# Substitutions in a nanobody against an HNH nuclease domain protein

The target was an HNH nuclease domain-containing protein from Gammaproteobacteria.

Target sequence: MEAAHLVPFAESQDDRPVNGIALTPNLHWAMDNLLIAPGPDHRWHVSPSVDALVPDSRWLCELDRQPLVLPRDPRWQPDRDALAWRLDQLRC

Starting nanobody, numbered sequentially along the chain: EVQLVESGGGVVQPGGSLRLSCVASRITLAGSRGAWYRQTPGNQRDWLATILADGETYYADSVKGRFTVSRDNAKNTVYLQMNSLRPEDTALYYCRDAKYGYWGQGTLVTVSS

Every structure and binding outcome described here came from computation rather than experiment.

## CDR1 and its neighbours along the target helix

In round 1, with the binder's alanine 35 changed to leucine, predicted binding was worse than for the starting design, which served as the reference. Ala35, in CDR1, had only grazed the target's Asp81. The variant could not be docked reliably, perhaps because a larger, greasy side chain crowded that carboxylate.

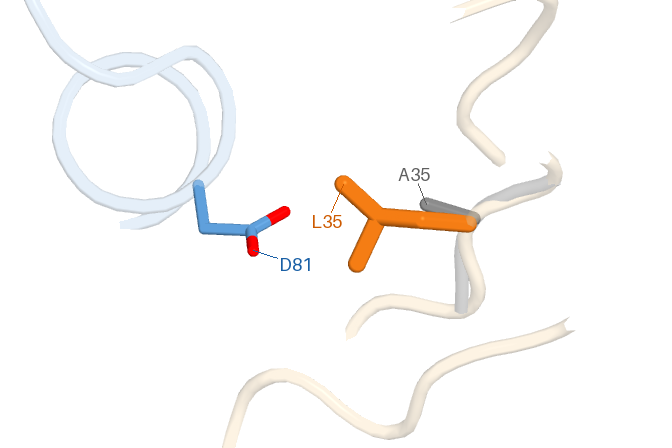
Alanine 35 to leucine near Asp81, overlaid on the reference pose, with the old side chain gray, the new one orange and target residues blue. Throughout, dashed lines are the polar contacts of just the one model drawn; the discussion ignores those that don't recur across predictions.

Carrying arginine 33 to asparagine and alanine 53 to tyrosine, the round 2 design was predicted to be a weaker binder. Arg33 had lain against the target's helical Ala84, Trp85 and Asp88, forming a salt bridge with the aspartate, while Ala53 in CDR2 hydrogen-bonded to Asp88 through its backbone. No dependable pose emerged, and either the short, neutral asparagine or the bulky tyrosine could have been responsible.

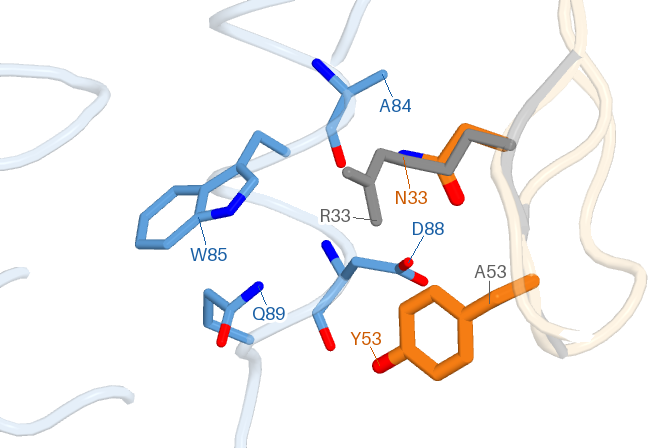
Arginine 33 to asparagine and alanine 53 to tyrosine, overlaid on the reference pose near target Ala84, Trp85 and Asp88.

Round 3's substitution, arginine 33 to methionine, was predicted to be detrimental to binding. Methionine can imitate arginine's flexible stem but cannot pair with the target's Asp88. Its placement was uncertain, suggesting that the charged tip mattered.

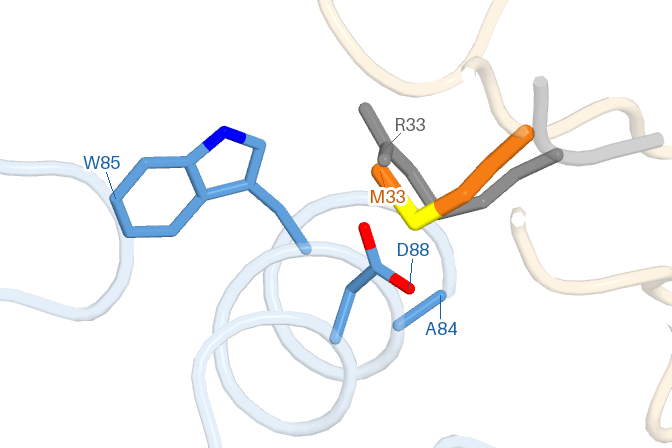
Arginine 33 to methionine beside target Ala84, Trp85 and Asp88.

With leucine 52 to tryptophan and alanine 53 to valine in round 4, expected affinity decreased. Leu52, in CDR2, had made hydrophobic contact with the target's Ala84 and Leu87. Both replacements added bulk close to the helix, a plausible reason why the complex could not be modelled convincingly.

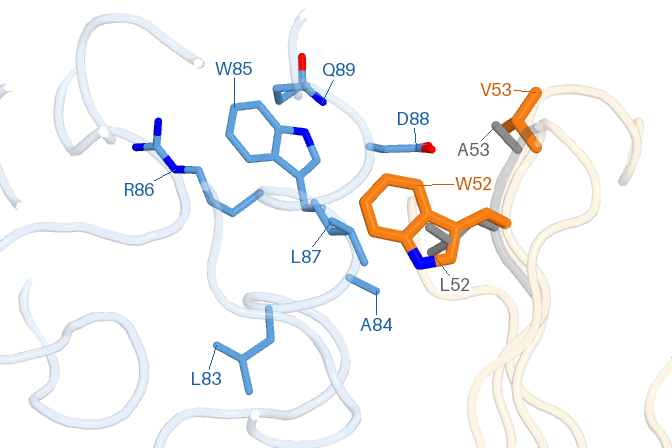
Leucine 52 to tryptophan and alanine 53 to valine, overlaid on the reference pose near target Ala84, Leu87 and Asp88.

In round 5, arginine 33 to lysine with alanine 98 to glutamine weakened predicted binding. Lysine kept the charge but lacked arginine's flat, multiply hydrogen-bonding end, and glutamine enlarged a small CDR3 residue that had rested on the target's Asp81. With no trustworthy pose, the two effects could not be separated.

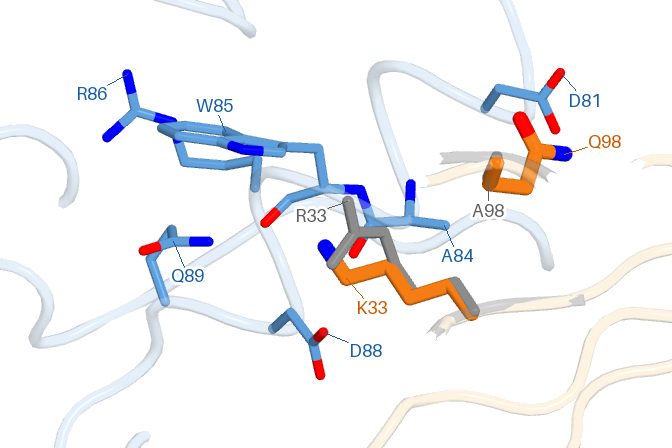
Arginine 33 to lysine and alanine 98 to glutamine, overlaid on the reference pose near target Asp81, Trp85 and Asp88.

For arginine 33 to leucine, in round 6, modelled binding suffered and the docking was unreliable. As with methionine, a hydrophobic side chain apparently could not make up for the salt bridge to the target's Asp88.

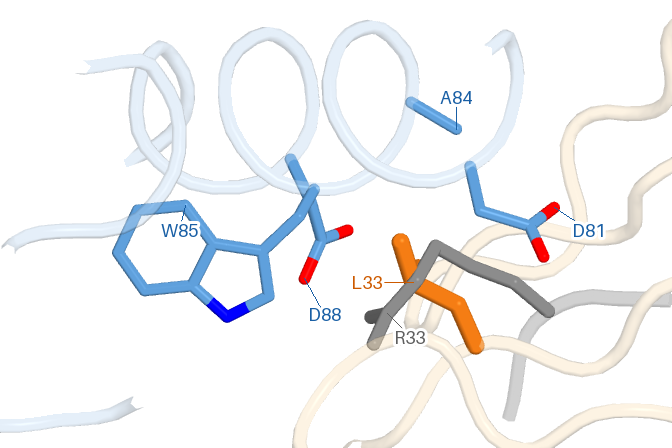
Arginine 33 to leucine beside target Asp81, Ala84, Trp85 and Asp88.

## CDR2 between the helix and the Pro40 loop

Under round 7's substitutions, tyrosine 58 to arginine and alanine 98 to tyrosine, predicted binding was worse. Tyr58 of CDR2 had covered the target's Pro40, Asp41, His45 and Leu87. The variant found no convincing position. Arginine may have suited that partly nonpolar patch poorly, or a ring at binder position 98 may have crowded the target's Asp81.

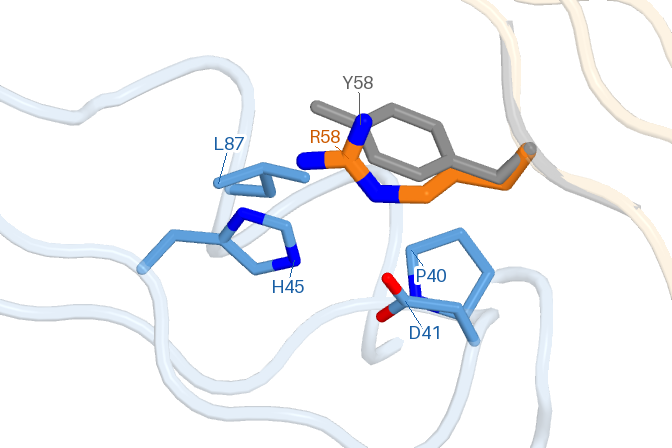
Tyrosine 58 to arginine, overlaid on the reference pose near target Pro40, Asp41, His45 and Leu87.

Carrying leucine 52 to tyrosine alone, the round 8 design was expected to bind more weakly than the reference. Its pose was uncertain, but the result suggested that the space by the target's Ala84 and Leu87 disfavored a rigid ring with a polar tip.

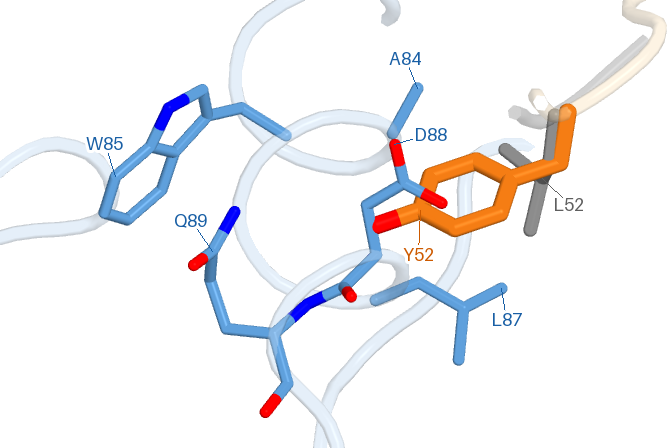
Leucine 52 to tyrosine, overlaid on the reference pose near target Ala84, Leu87 and Asp88.

Round 9 paired arginine 33 to isoleucine with leucine 52 to isoleucine, which was predicted to be detrimental. No reliable complex resulted. Losing the salt bridge to the target's Asp88 could have sufficed, so the round said little about binder position 52.

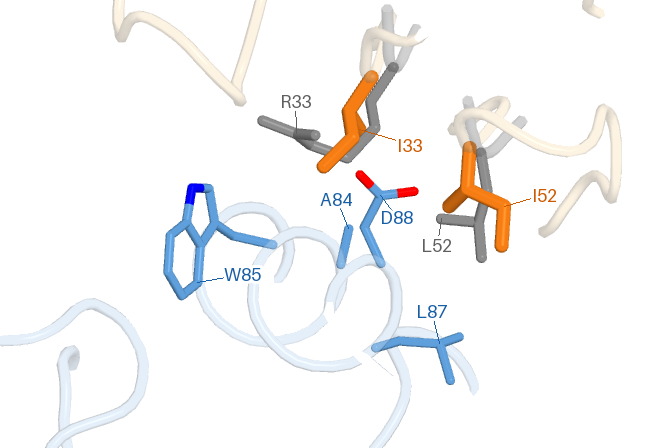
Arginine 33 to isoleucine and leucine 52 to isoleucine beside target Ala84, Trp85, Leu87 and Asp88.

With leucine 52 to methionine and aspartate 54 to lysine in round 10, expected affinity increased. Met52 kept the contacts with the target's Ala84 and Leu87 and also reached Asp88. The binder's Asp54 had sat near that same aspartate, like charge against like, whereas Lys54 merely brushed the target's Cys92. Relief of repulsion and fuller packing were both plausible contributors, although the binder's Ala53 lost its backbone hydrogen bond. This design became the reference.

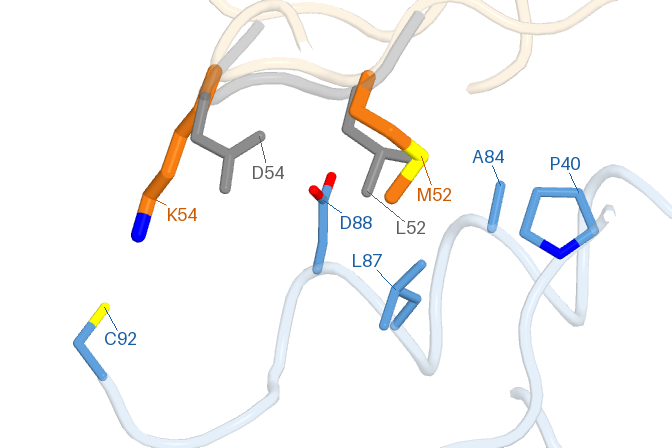
Leucine 52 to methionine and aspartate 54 to lysine beside target Ala84, Leu87, Asp88 and Cys92.

In round 11, glycine 34 to asparagine with tyrosine 58 to leucine greatly improved predicted binding. Binder position 34, in CDR1, made no persistent target contact before or after. Leu58 still lay against the target's Pro40, Asp41 and His45, but no longer Leu87.

Elsewhere, the binder's Ala53 regained its hydrogen bond to the target's Asp88, and the binder's Glu56 and Asp61 formed salt bridges with the target's Arg65 and Arg43, respectively. The binder's Arg96 lost one with the target's Asp79. A smaller residue at 58 may have let the nanobody settle better, or Asn34 may have acted indirectly. Neither was tested alone, and both were carried into the new reference.

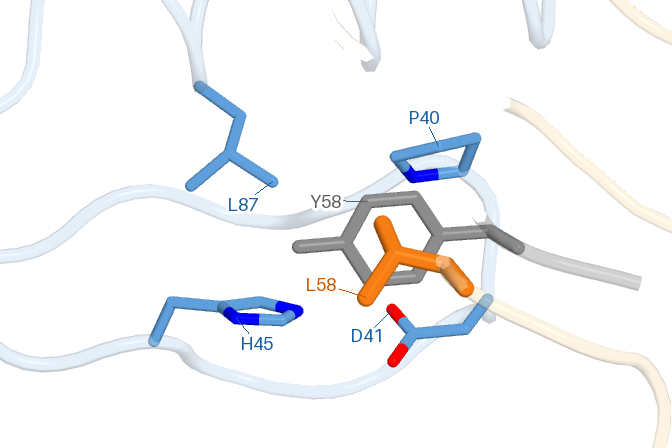
Tyrosine 58 to leucine beside target Pro40, Asp41, His45 and Leu87.

For round 12's arginine 33 to glycine and methionine 52 to phenylalanine, modelled binding suffered badly. Glycine removed the whole side chain that had spanned the target's Ala84, Trp85 and Asp88, while phenylalanine put another ring against the helix. Either could explain the lack of a credible pose.

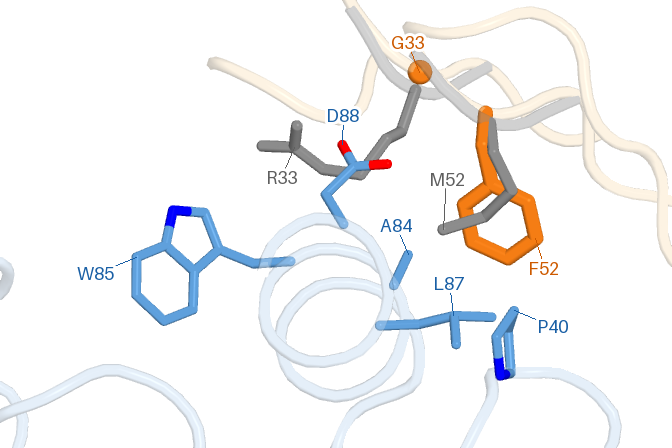
Methionine 52 to phenylalanine and arginine 33 to glycine, overlaid on the reference pose near target Ala84, Trp85, Leu87 and Asp88.

Under lysine 54 to tyrosine and leucine 58 to histidine, in round 13, predicted binding was much worse. In the reference, Lys54 had rested against the target's Cys92, and Leu58 against Pro40, Asp41 and His45. The pair removed a positive charge near the acidic helix and made a hydrophobic contact more polar, but the unreliable docking could not show which mattered.

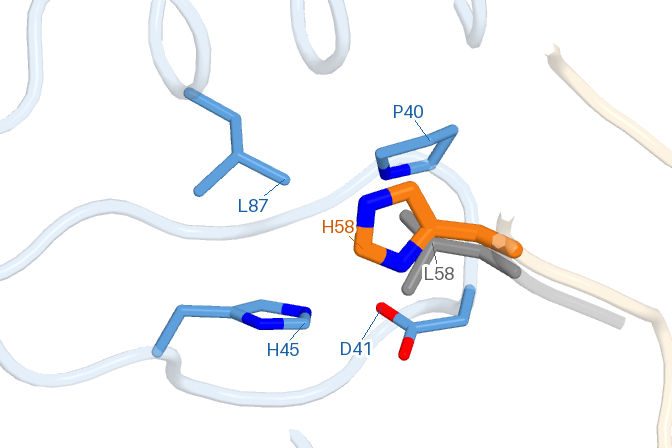
Leucine 58 to histidine beside target Pro40, Asp41, His45 and Leu87.

Carrying alanine 53 to tryptophan and glutamate 56 to aspartate, the round 14 design was predicted to be a far weaker binder. Trp53 leaned on the target's Asp88 in place of the earlier backbone hydrogen bond. Asp56 made no lasting contact, presumably because it was too short to keep glutamate's salt bridge with the target's Arg65. Both losses may have counted.

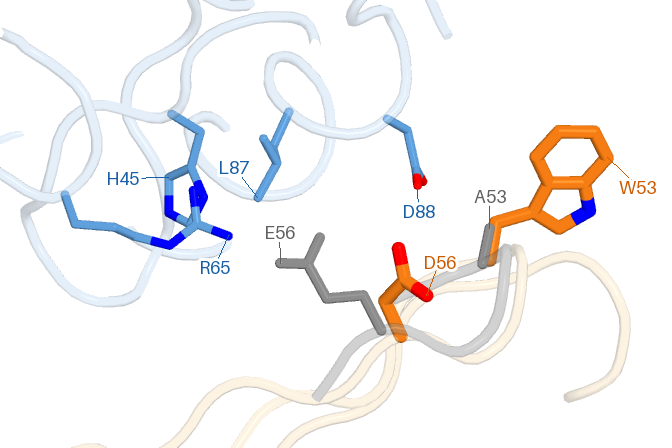
Alanine 53 to tryptophan and glutamate 56 to aspartate beside target Arg65, Leu87 and Asp88.

Round 15's reversion, lysine 54 to aspartate, was predicted to be strongly detrimental. The nanobody adopted a different pose, with Asp54 forming a salt bridge to the target's Arg65 where lysine had contacted Cys92. This isolated position 54 as important, and fitted the idea that a negative charge there was unwelcome near the target's Asp88. The new salt bridge evidently did not compensate.

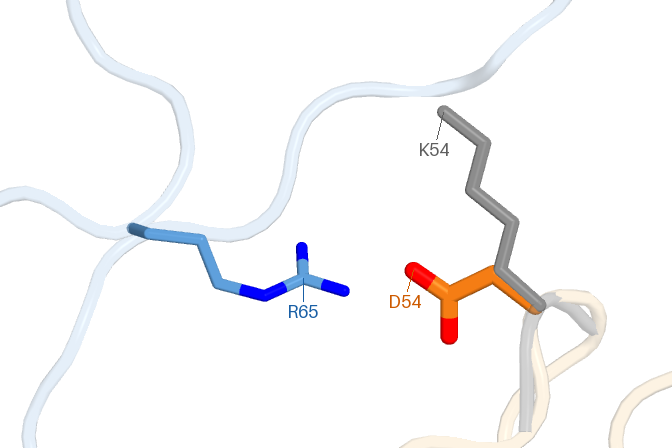
Lysine 54 to aspartate beside target Arg65, with the earlier binder laid onto the new pose.

With methionine 52 to isoleucine in round 16, expected affinity increased. Ile52 touched the same target residues, Ala84, Leu87 and Asp88, but the binder's Lys54 now lay against Asp88 and hydrogen-bonded with it, involving the backbone of each. The stiffer, branched isoleucine may have seated CDR2 more snugly. In hindsight, this pointed to the loss of Arg33 as the likelier problem in round 9, although the background differed. Ile52 was kept in the reference.

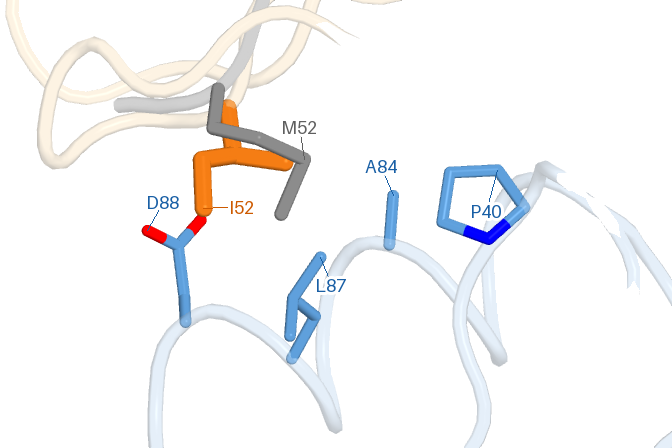
Methionine 52 to isoleucine beside target Pro40, Ala84, Leu87 and Asp88.

## CDR3 and the target's Asp81

In round 17, arginine 33 to lysine with arginine 96 to asparagine greatly weakened predicted binding. Arg96, in CDR3, had lain against the target's Asp81 and formed a salt bridge with it, much as Arg33 did with Asp88 two helical turns along. Altering both anchors left no dependable pose, so lysine's own effect remained unresolved.

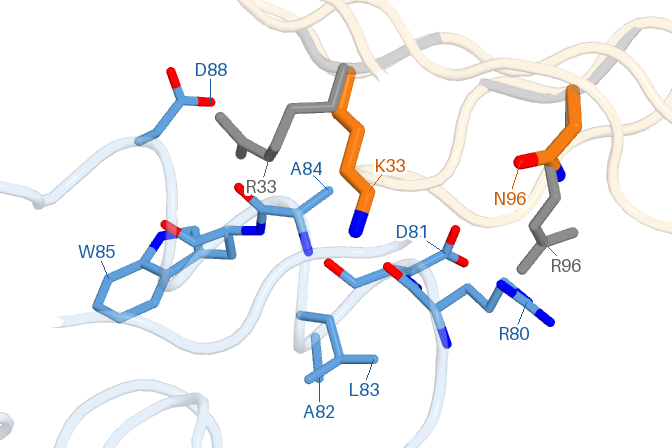
Arginine 33 to lysine and arginine 96 to asparagine, overlaid on the reference pose near target Asp81, Trp85 and Asp88.

For arginine 96 to tyrosine alone, in round 18, modelled binding suffered severely. Tyrosine offered bulk and a hydroxyl but no charge for the target's Asp81. The variant could not be placed with any certainty, which suggested that this salt bridge helped hold the nanobody in position.

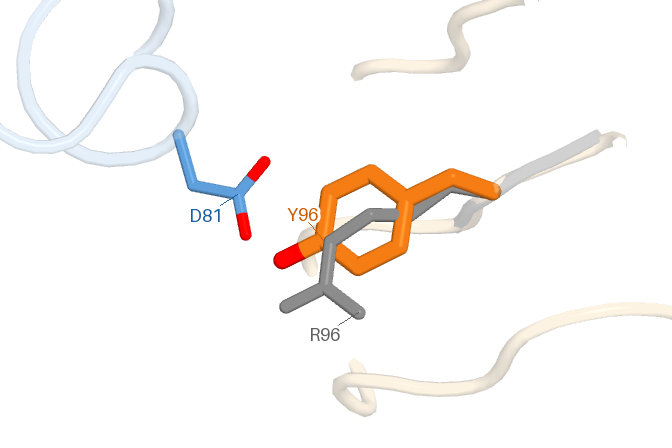
Arginine 96 to tyrosine, overlaid on the reference pose near target Asp81.

Under tyrosine 59 to asparagine and arginine 96 to asparagine, in round 19, predicted binding was much worse, with no reliable docking. Tyr59 of CDR2 had only skimmed the target's Asp41. Losing the charge opposite the target's Asp81 was the likelier cause, though an effect of Asn59 could not be excluded.

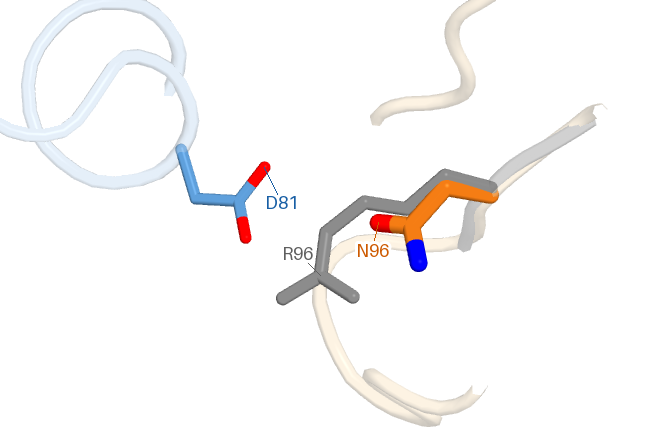
Arginine 96 to asparagine, overlaid on the reference pose near target Asp81.

## The interface as a whole

The best design came from round 16, with Asn34, Ile52, Lys54 and Leu58 replacing the starting residues. It was predicted to bind far better than the starting nanobody, and its interface was modelled with confidence.

Final sequence: EVQLVESGGGVVQPGGSLRLSCVASRITLAGSRNAWYRQTPGNQRDWLATIIAKGETLYADSVKGRFTVSRDNAKNTVYLQMNSLRPEDTALYYCRDAKYGYWGQGTLVTVSS

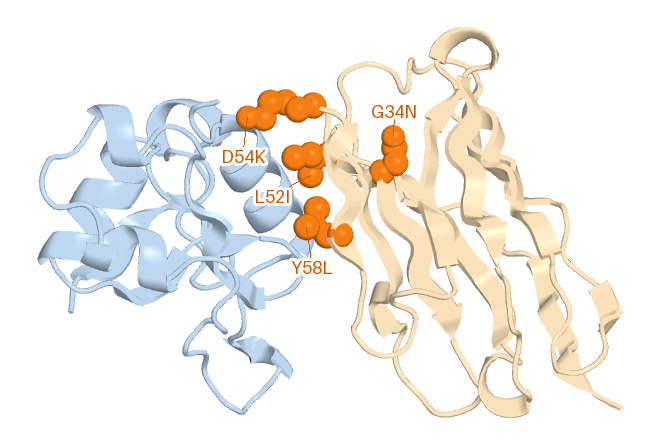
The final complex, with the target pale blue, the binder pale orange and side chains that differ from the start as orange spheres.

Above all, the predictions favored arginines at binder positions 33 and 96, paired with the target's helical Asp88 and Asp81. Every variant lacking either fared worse. They also favored an aliphatic residue at binder position 52, with isoleucine doing best against the target's Ala84 and Leu87, and lysine at 54, which in the final model hydrogen-bonded to the target backbone at Asp88 and Leu90.

On the other side, the binder's framework Trp47, together with Thr50 and Leu58, covered the target's Pro40 region, and Leu58 also reached Leu87 in the final model. Leucine there was favored in company with Asn34. The binder's acidic Glu56 and Asp61 complemented the target's Arg65 and Arg43.

The predictions argued against a negative charge at binder position 54, aromatic rings at 52 and a bulky leucine at 35. More tentatively, since these changes came only in pairs, they favored keeping Ala53 and Ala98 small, Glu56 long and position 58 nonpolar.